Substitutions in an antibody Fv modelled against a NifX family protein

Target, a predicted bacterial Fe-Mo cluster-binding protein of the NifX family (possibly a single domain of it): MKIAISTSGTTLEADLDKRFGRAEKFVIYDLEKDTFEVIDNTQNLNLPQGAGIQAGKTIAGSGAGAIITGHVGPKAYTTLNSADIDIYFAEGGTIKSLVEDFKNNKLTKAEGPDKEGHWS

Starting Fv: VH: QVQLVQSGAEVKKPGASVKVSCKASGYTFGSNKLNWMRQAPGQGLEWMGWIVMDFGVQTYADKFQGRVTFTLDTSISTAYMELSRLRSDDTAVYYCARLRLTSSTVESYWGQGTLVTVSS VL: DVVMTQSPLSLPVTLGQPASISCRSSQSLLYYGGNNYLHWYLQKPGQSPQLLIYLASNRASGVPDRFSGSGSGTDFTLKISRVEAEDVGVYYCMQYDSSSLTFGQGTKLEIK

Backbone model:
Amino acid sequence: MKIAISTSGTTLEADLDKRFGRAEKFVIYDLEKDTFEVIDNTQNLNLPQGAGIQAGKTIAGSGAGAIITGHVGPKAYTTLNSADIDIYFAEGGTIKSLVEDFKNNKLTKAEGPDKEGHWS
Amino acid sequence: QVQLVQSGAEVKKPGASVKVSCKASGYTFGSNKLNWMRQAPGQGLEWMGWIVMDFGVQTYADKFQGRVTFTLDTSISTAYMELSRLRSDDTAVYYCARLRLTSSTVESYWGQGTLVTVSS
Amino acid sequence: DVVMTQSPLSLPVTLGQPASISCRSSQSLLYYGGNNYLHWYLQKPGQSPQLLIYLASNRASGVPDRFSGSGSGTDFTLKISRVEAEDVGVYYCMQYDSSSLTFGQGTKLEIK
């Protein structure tokens, strides 16, 4: 399984970027091989809208089955869900620490389209 | 319920191409990822890759990279698999399937299969 | 890539007797949340594959309770407590982790 993590850096010591669609980069970590690649997302940062949709398509194209990020808007959520990409929220940490948190079931999985902190 | 209806059987010569269609109907929430498989006569099932029906991002299995193309016509909810430079060992039944098998979602819908025969 | 290995490949069984099919994965299928992403399918003659067991041990809707799945990590087993004539076909284990999909070779179950 491959997982994606939003970041501004290029190494496993880089920090999480909590923005999804406007993150500069994504790390694609291969859990089977313990290797990673970095995908550039900087072309999408200047989009007036739709950055989350384009980032979602980028993650789908990477073959990742999950994304670790801090926030995902409704349109980005729909794009990721259409590609069977599970969404996990994190408040911070390094890429390396987040990979370990994912392996150890310490991250909160997004449960539906109402993720902006709405009280029921 | 989801139904997947495939195009009819085809007979091709070596070196030709074949294009198999898979029309989705019925209502479902969840995955829009469509898998393609094939099965040679008397042999096991073989995965060819998948496409996301909403926006056409695809992954191909290594064996088929460079010979297979997945495309969409979203206006009629139809996906296509095209296999080029056909050989006699491409003779198989080709399947499309919508699969999502998680603790919260169990979807397993298969097309009826399309026999493609490659003979001189 | 994950390699799935089934045994036996041919399984002749006397009607009413138990049957057991083994599946081994080249890599652990025990993922986040404690689930094993290993599934079992039956392909009856002339039909598309149908889901029997998902996540190693859960029966799909409408599957009789004589079918059971067990195992974790790399080693998995499908059991049929008493084989019936309708159980004839080819059984496949399948790993599916959202990134890629791999079938075992298949086990052909026949009544002898």
């Amino acid at each position: 399984m491959k997982i994606a993590i939003s970041t501004s850096g290029t190494t496993l010591e880089a920090d999480l970027d909590k923005r999804f669609g406007r993150a500069e980069k994504f790390v694609i970590y291969d859990l089977e091989k313990d290797t990673f690649e970095v995908i550039d997302n900087t072309q999408n940062l200047n989009l007036p809208q739709g950055a989350g949709i384009q980032a979602g398509k980028t993650i789908a194209g990477s073959g990742a089955g999950a994304i670790i990020t801090g926030h995902v808007g409704p349109k980005a959520y729909t794009t990721l869900n259409s590609a069977d990409i599970d969404i996990y929220f994190a408040e911070g940490g390094t890429i390396k620490s987040l990979v370990e948190d994912f392996k150890n079931n310490k991250l909160t999985k997004a449960e539906g389209p109402d993720k902006e902190g709405h009280w029921s | 319920q989801v139904q997947l209806v495939q195009s009819g059987a085809e007979v091709k010569k070596p070196g030709a191409s074949v294009k198999v269609s898979c029309k989705a109907s019925g209502y479902t929430f969840g995955s829009n990822k469509l898998n393609w498989m094939r099965q040679a006569p008397g042999q096991g099932l073989e995965w060819m890759g998948w496409i996301v029906m909403d926006f056409g991002v695809q992954t191909y299995a290594d064996k088929f990279q460079g010979r297979v193309t997945f495309t969409l016509d979203t206006s009629i909810s139809t996906a296509y698999m095209e296999l080029s430079r056909l050989r006699s060992d491409d003779t198989a039944v080709y399947y499309c399937a919508r699969l999502r098998l998680t603790s919260s979602t169990v979807e397993s819908y298969w097309g009826q299969g399309t026999l493609v025969t490659v003979s001189s | 890539d994950v390699v799935m290995t089934q045994s036996p490949l041919s399984l002749p069984v006397t009607l009413g007797q138990p049957a057991s099919i083994s599946c081994r994965s080249s890599q652990s299928l025990l993922y986040y949340g404690g689930n094993n992403y290993l599934h079992w399918y039956l392909q009856k003659p002339g039909q598309s594959p149908q889901l029997l067991i998902y996540l190693a041990s859960n029966r799909a809707s409408g599957v009789p309770d004589r079918f059971s799945g067990s195992g974790s990590g790399t080693d998995f087993t499908l059991k049929i407590s008493r084989v019936e004539a309708e159980d004839v076909g080819v059984y496949y284990c399948m790993q599916y982790d959202s990134s890629s999909l791999t079938f075992g070779q298949g086990t052909k179950l026949e009544i002898k």

Heavy- and light-chain residues carry the prefixes H: and L:, and target residues carry none; numbering is sequential along each chain. Initially, the heavy chain covered a helical surface (K57, A60, T79, S82, A83) and the adjacent acidic residues D84 and D86, while the light chain reached M1, E32, G63, Y88 and F102. All structures, and all gains, losses and neutral effects, were computational estimates rather than measurements. Each variant was made from and compared with the parent, the best design up to that point.

1. H:L101F and L:N35D altered residues in CDR-H3 and CDR-L1 that had no lasting contact with the target. The variant underperformed in silico and was discarded. It could not be placed reliably on the target, so contacts offered no explanation.

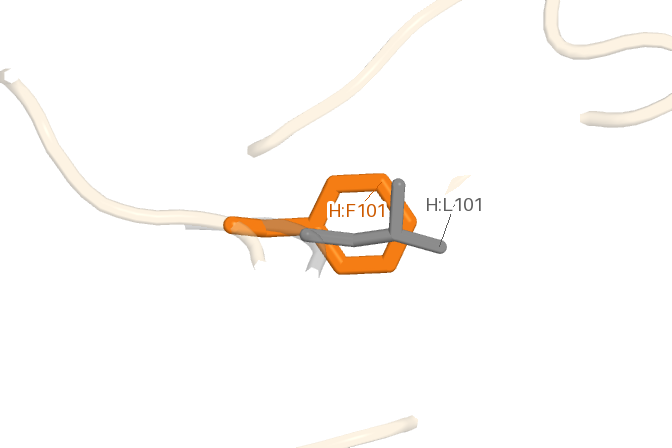
H:L101F, with no target residue near enough to draw; close-ups show old side chains in gray, new ones in orange and target residues in blue. Only one of the repeated predictions is pictured each time, with dashes for its possible hydrogen bonds; only those that persist from model to model count as bonds in the text.

2. H:F55I replaced a ring lying against K57, A60 and T79, and L:S99I replaced a serine hydrogen-bonded to the G63 backbone. Predicted binding was essentially unchanged, and the parent was retained. H:I55 kept K57 and T79 but lost A60, while L:I99 rested against G63 and G65. New packing, including L:Y31 on M1, may have offset losses such as the salt bridge from H:R100 to D86.

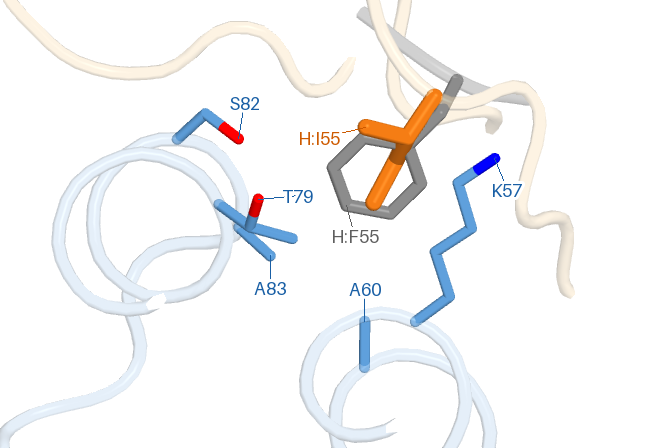
H:F55I with target residues K57, A60, T79, S82 and A83.

3. H:S31H and H:K33H changed a serine hydrogen-bonded to D84 and a lysine that bonded to the A83 backbone and lay against A83 and D84. The pair was predicted to weaken binding greatly and was dropped. No dependable pose emerged. Histidine, shorter than lysine and mostly uncharged, may have been a poor replacement beside D84, although either substitution could have been responsible.

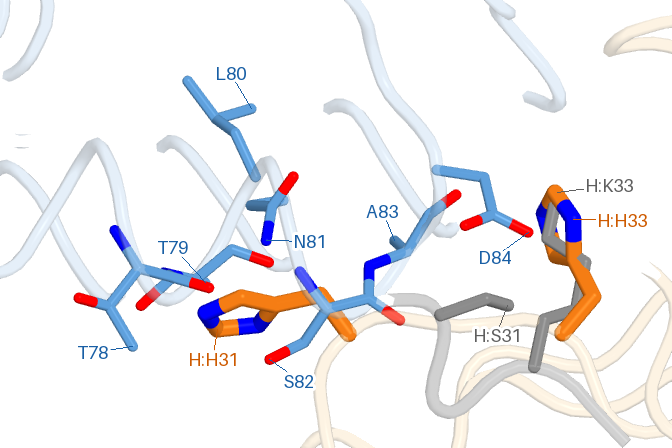
H:S31H and H:K33H, overlaid on the parent's pose, with target residues T78 to D84.

4. H:S31N again changed the serine bonded to D84, and H:N32S replaced a residue that met S82 through packing and a backbone-to-backbone hydrogen bond. The variant underperformed in silico and was set aside. Its placement was uncertain; the exchange may have disturbed the fit of CDR-H1 along S82 and D84.

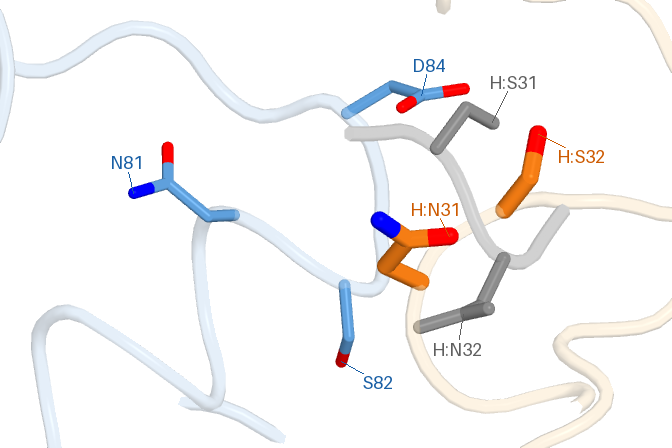
H:S31N and H:N32S with target residues N81, S82 and D84.

5. H:G30S and L:Y96F altered residues that only grazed N81 and D84, respectively. They were predicted to weaken binding and were not kept. The complex was too uncertain to interpret, though glycine's flexibility or the tyrosine hydroxyl may have supported the loops.

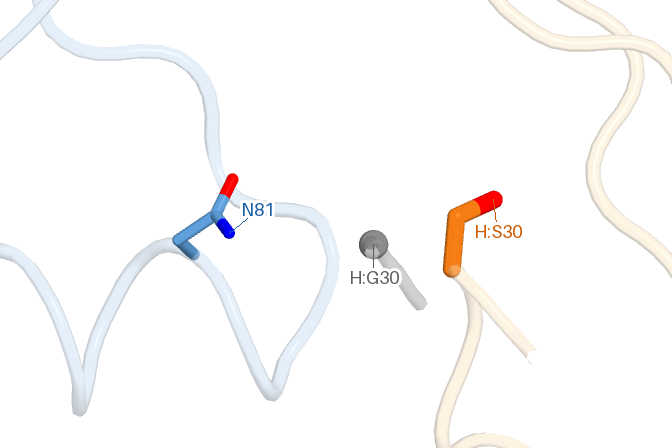
H:G30S with target residue N81.

6. L:D97Y replaced an aspartate that packed against M1 and bonded to its backbone, close to the like-charged E32; L:S98D replaced a serine brushing G65 and D84. The variant underperformed by a wide margin in silico and was discarded. No reliable pose was found. A bulky ring near M1 and a new carboxylate near D84 were both plausible causes.

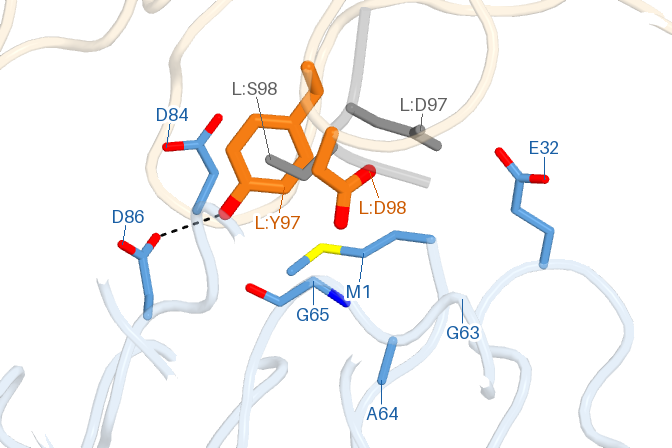
L:D97Y and L:S98D with target residues including M1, E32, G65, D84 and D86.

7. H:S104D and H:T105V changed CDR-H3 residues with no persistent target contact. The predicted effect was neutral, and the parent stayed. H:D104 formed a salt bridge with K109, the L:D1 backbone bonded to E32, and H:V105 remained unengaged. The salt bridge may have merely repaid the cost of taking its charges out of water.

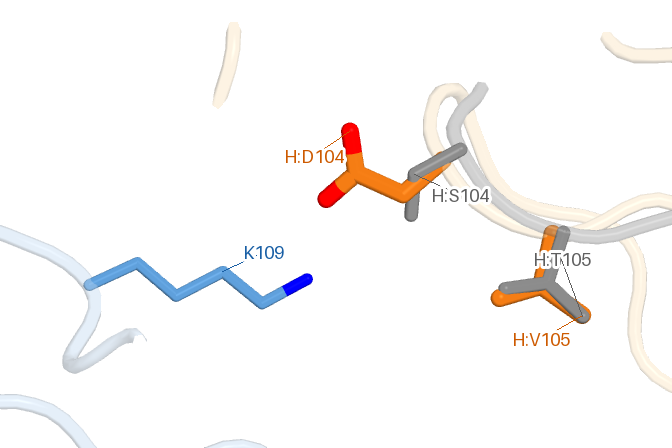
H:S104D and H:T105V with target residue K109.

8. L:D97L and L:S99T replaced the residues hydrogen-bonded to the backbones of M1 and G63, respectively. The variant roughly matched the parent in silico and was not adopted. L:L97 packed against M1 without the hydrogen bond, while L:T99 kept its bond and added packing on G63. Relief of repulsion from E32 may have balanced the lost bond.

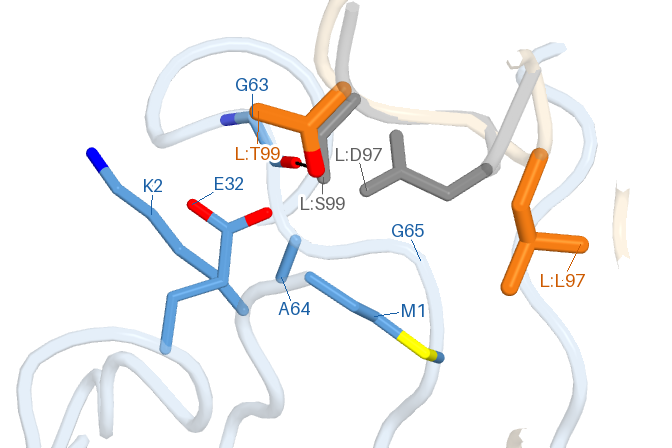
L:D97L and L:S99T with target residues including M1, E32 and G63.

9. H:Q58S changed a CDR-H2 residue without stable contacts, and L:D97V replaced the aspartate beside M1 and E32. The pair was predicted to strengthen binding, and this variant became the parent. L:V97 packed against M1, L:Y32 gained a hydrogen bond to D86, and L:S99 lost its bond to G63. A compact, uncharged side chain probably suited the methionine and its acidic neighbour. However, the leucine variant had been neutral, so charge removal was an incomplete explanation, and H:S58, though still out of contact, may have contributed.

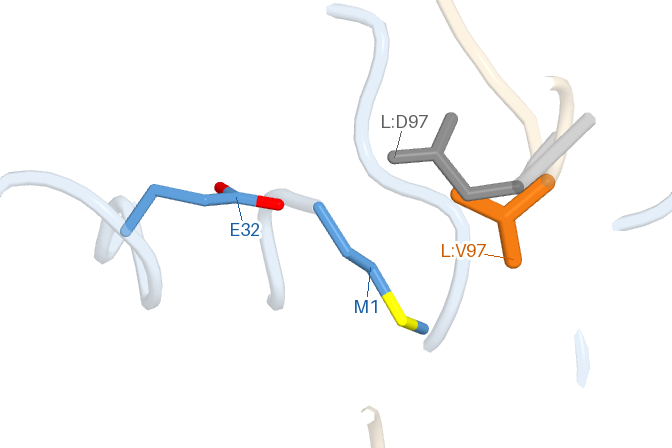
L:D97V with target residues M1 and E32.

10. H:D54Q replaced an aspartate that bonded to and packed against S82; L:S98N enlarged a serine lightly touching M1 and G63 to G65. The variant underperformed in silico and was dropped. H:Q54 kept only the hydrogen bond, while L:N98 packed against G65 and D84 and bonded to the D84 backbone. H:S31 lost its bond to D84, and packing was lost from H:V52 to S82 and L:Y31 to E32, suggesting that the longer side chains displaced their neighbours.

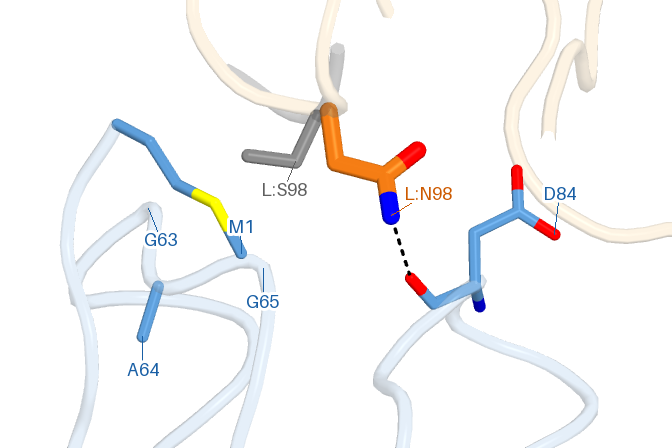
L:S98N with target residues M1, G63, A64, G65 and D84.

11. L:G33Q changed a glycine grazing N105, and L:V97D returned the valine on M1 to aspartate. The substitutions were predicted to weaken binding, so the parent stood. L:Q33 still hardly reached N105. The bonds from L:D97 to M1 and L:S99 to G63 returned, but H:S31 lost its bond to D84 and L:Y31 its packing on E32. This was consistent with a preference for valine at L:97, without isolating it.

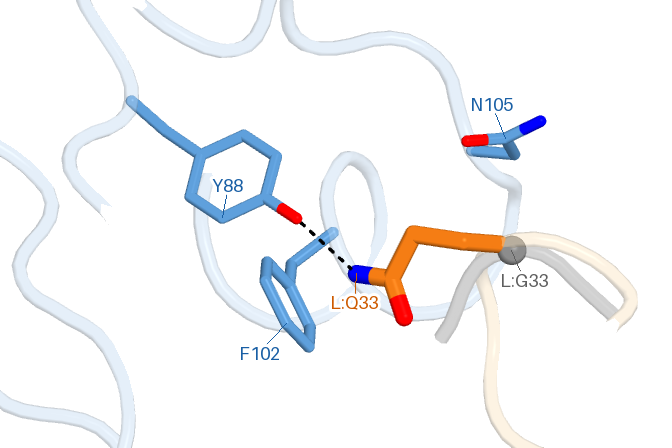
L:G33Q with target residues Y88, F102 and N105.

12. H:R100E reversed the charge of an arginine that formed salt bridges with D84 and D86 and bonded to the D84 backbone; L:S98A removed a hydroxyl near M1 and G63 to G65. The variant underperformed severely in silico and was discarded. It had no trustworthy pose. Repulsion between the glutamate and the target aspartates was the likeliest cause, although L:S98A was not tested alone.

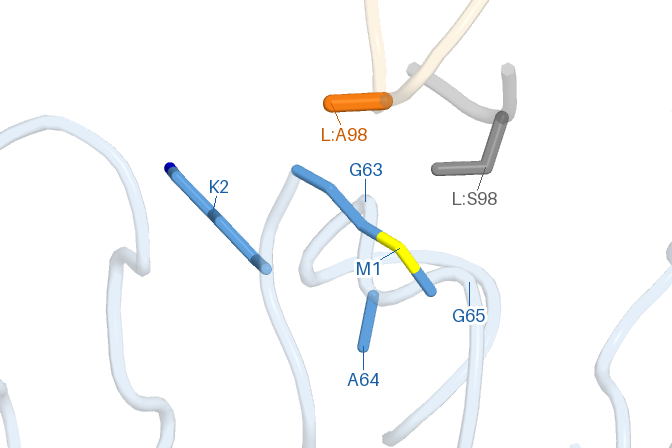
L:S98A, overlaid on the parent's pose, with target residues M1, K2 and G63 to G65.

13. H:N32K replaced a residue whose backbone bonded to that of S82, and L:G33P replaced the glycine near N105. The variant outperformed the parent in silico and succeeded it. H:K32 packed against S82, L:P33 against N105 and L:Y32 against K103, although the S82 backbone bond and the bond from H:S31 to D84 were among the contacts lost. Proline may have stiffened CDR-L1, and lysine may have complemented the nearby acidic surface.

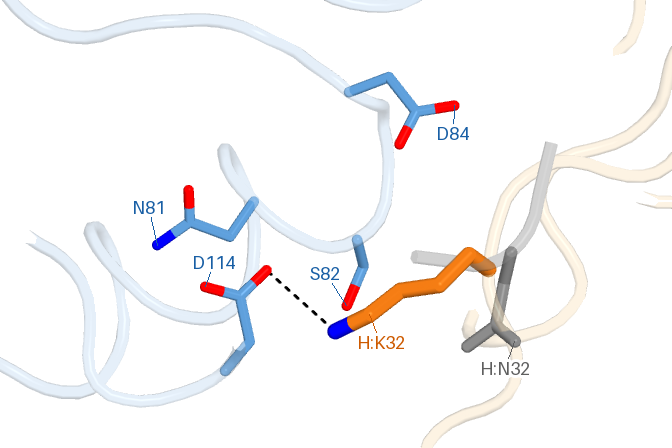
H:N32K with target residues N81, S82, D84 and D114.

14. H:L99I altered a residue skimming D84, and L:Y32K replaced a ring packed against L31, F102 and K103. Together they were predicted to strengthen binding, and both were carried forward. H:I99 had no lasting contact. L:K32 hydrogen-bonded to Y88 and lay along F102 and N105, while L:P33 gained packing on N104. Lysine's flexible stem and polar tip may have suited this mixed surface, though an indirect effect of H:I99 remained possible.

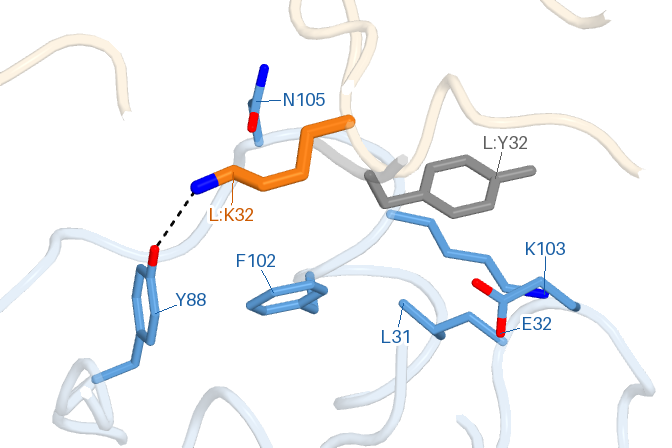
L:Y32K with target residues L31, E32, Y88, F102, K103 and N105.

15. H:K32N reverted a lysine that by now scarcely touched S82, and L:V97Y enlarged the valine on M1. The variant underperformed in silico and was not kept. H:N32 remained marginal, while L:Y97 packed against M1 and G65 and bonded to D86. L:P33 lost its packing on N104, so accommodating the ring may have shifted CDR-L1.

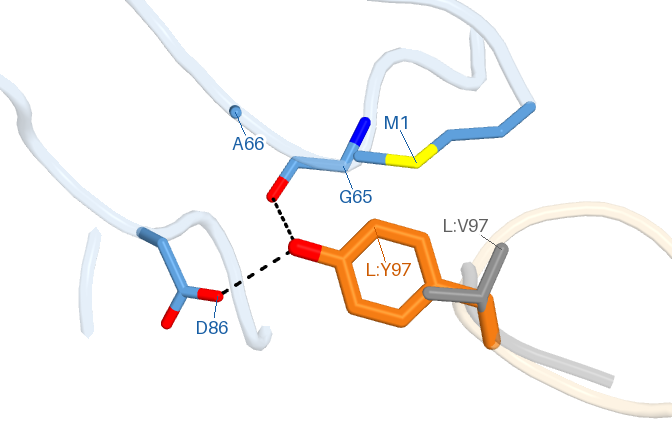
L:V97Y with target residues M1, G65, A66 and D86.

16. L:Y37R changed a tyrosine with no stable contact, and L:V97Y again replaced the valine on M1. This combination was predicted to weaken binding and was discarded. L:R37 only brushed D86, L:Y97 rested on M1, and L:P33 lost its packing on N104 and N105. Either substitution could have unseated CDR-L1.

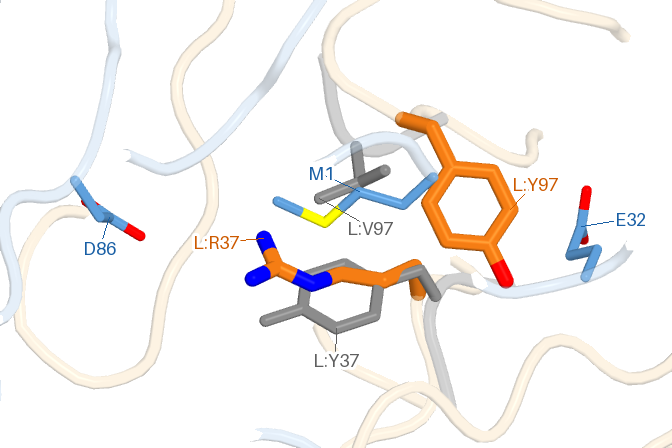
L:V97Y and L:Y37R with target residues M1, E32 and D86.

17. H:K32N and L:Y37R replaced the lysine skimming S82 and the non-contacting tyrosine. The variant underperformed in silico, leaving the parent in place. H:N32 regained the S82 backbone bond, H:S31 bonded to D84, and L:R37 formed a salt bridge with D86. However, D84 lost its salt bridge with H:R98 and its backbone bond with H:R100, and L:P33 left N104. These losses may have outweighed the gains.

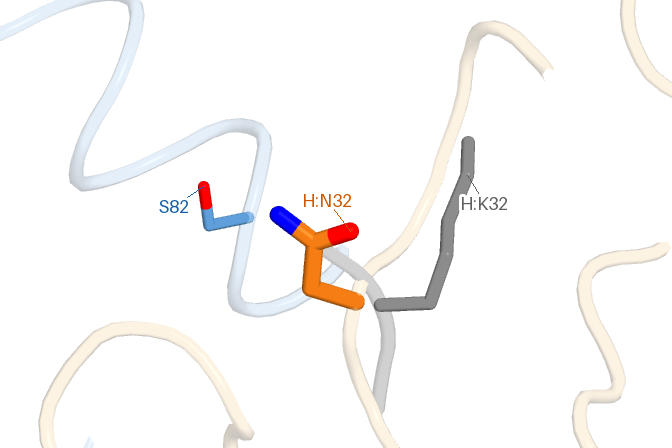
H:K32N with target residue S82.

The best design was variant 14, which carried H:N32K, H:Q58S, H:L99I, L:Y32K, L:G33P and L:D97V. It far outperformed the starting Fv in silico, and its interface was predicted with confidence.

Final Fv: VH: QVQLVQSGAEVKKPGASVKVSCKASGYTFGSKKLNWMRQAPGQGLEWMGWIVMDFGVSTYADKFQGRVTFTLDTSISTAYMELSRLRSDDTAVYYCARIRLTSSTVESYWGQGTLVTVSS VL: DVVMTQSPLSLPVTLGQPASISCRSSQSLLYKPGNNYLHWYLQKPGQSPQLLIYLASNRASGVPDRFSGSGSGTDFTLKISRVEAEDVGVYYCMQYVSSSLTFGQGTKLEIK

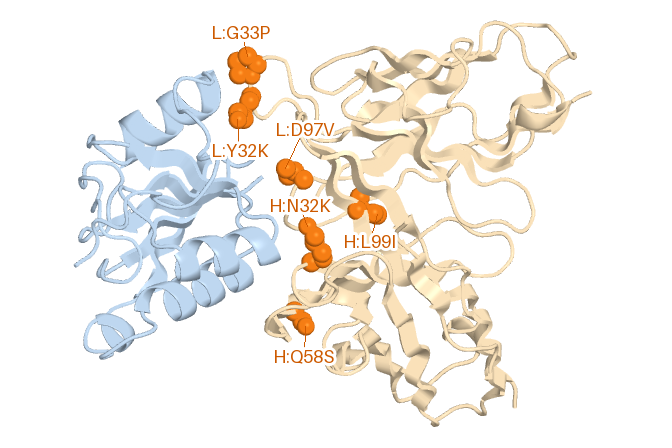
The final complex, with the target in pale blue, the binder in pale orange and side chains that differ from the start as orange spheres.

Overall, the predictions favored positive charge facing the target's acidic patch, with H:R100 bridging D84 and D86 and with H:R98 and H:K33 beside D84. On the helical surface, they favored a design with hydrophobic H:V52, H:F55 and H:V57 and a hydrogen bond from H:D54 to S82; isoleucine appeared tolerable at H:55. In the light chain, they favored compact, nonpolar valine at L:97 against M1, with L:Y31 on M1 and E32, lysine at L:32 reaching Y88 and F102, and proline at L:33 against N104 and N105. Lysine at H:32 and a small serine at L:98 were also preferred.

The predictions disfavored variants with acidic residues at H:100 or L:98, histidines at H:31 and H:33, tyrosine at L:97 or arginine at L:37, and an added salt bridge or hydrogen bond did not ensure a gain. Because substitutions were always made in pairs, each single-position preference remained an inference.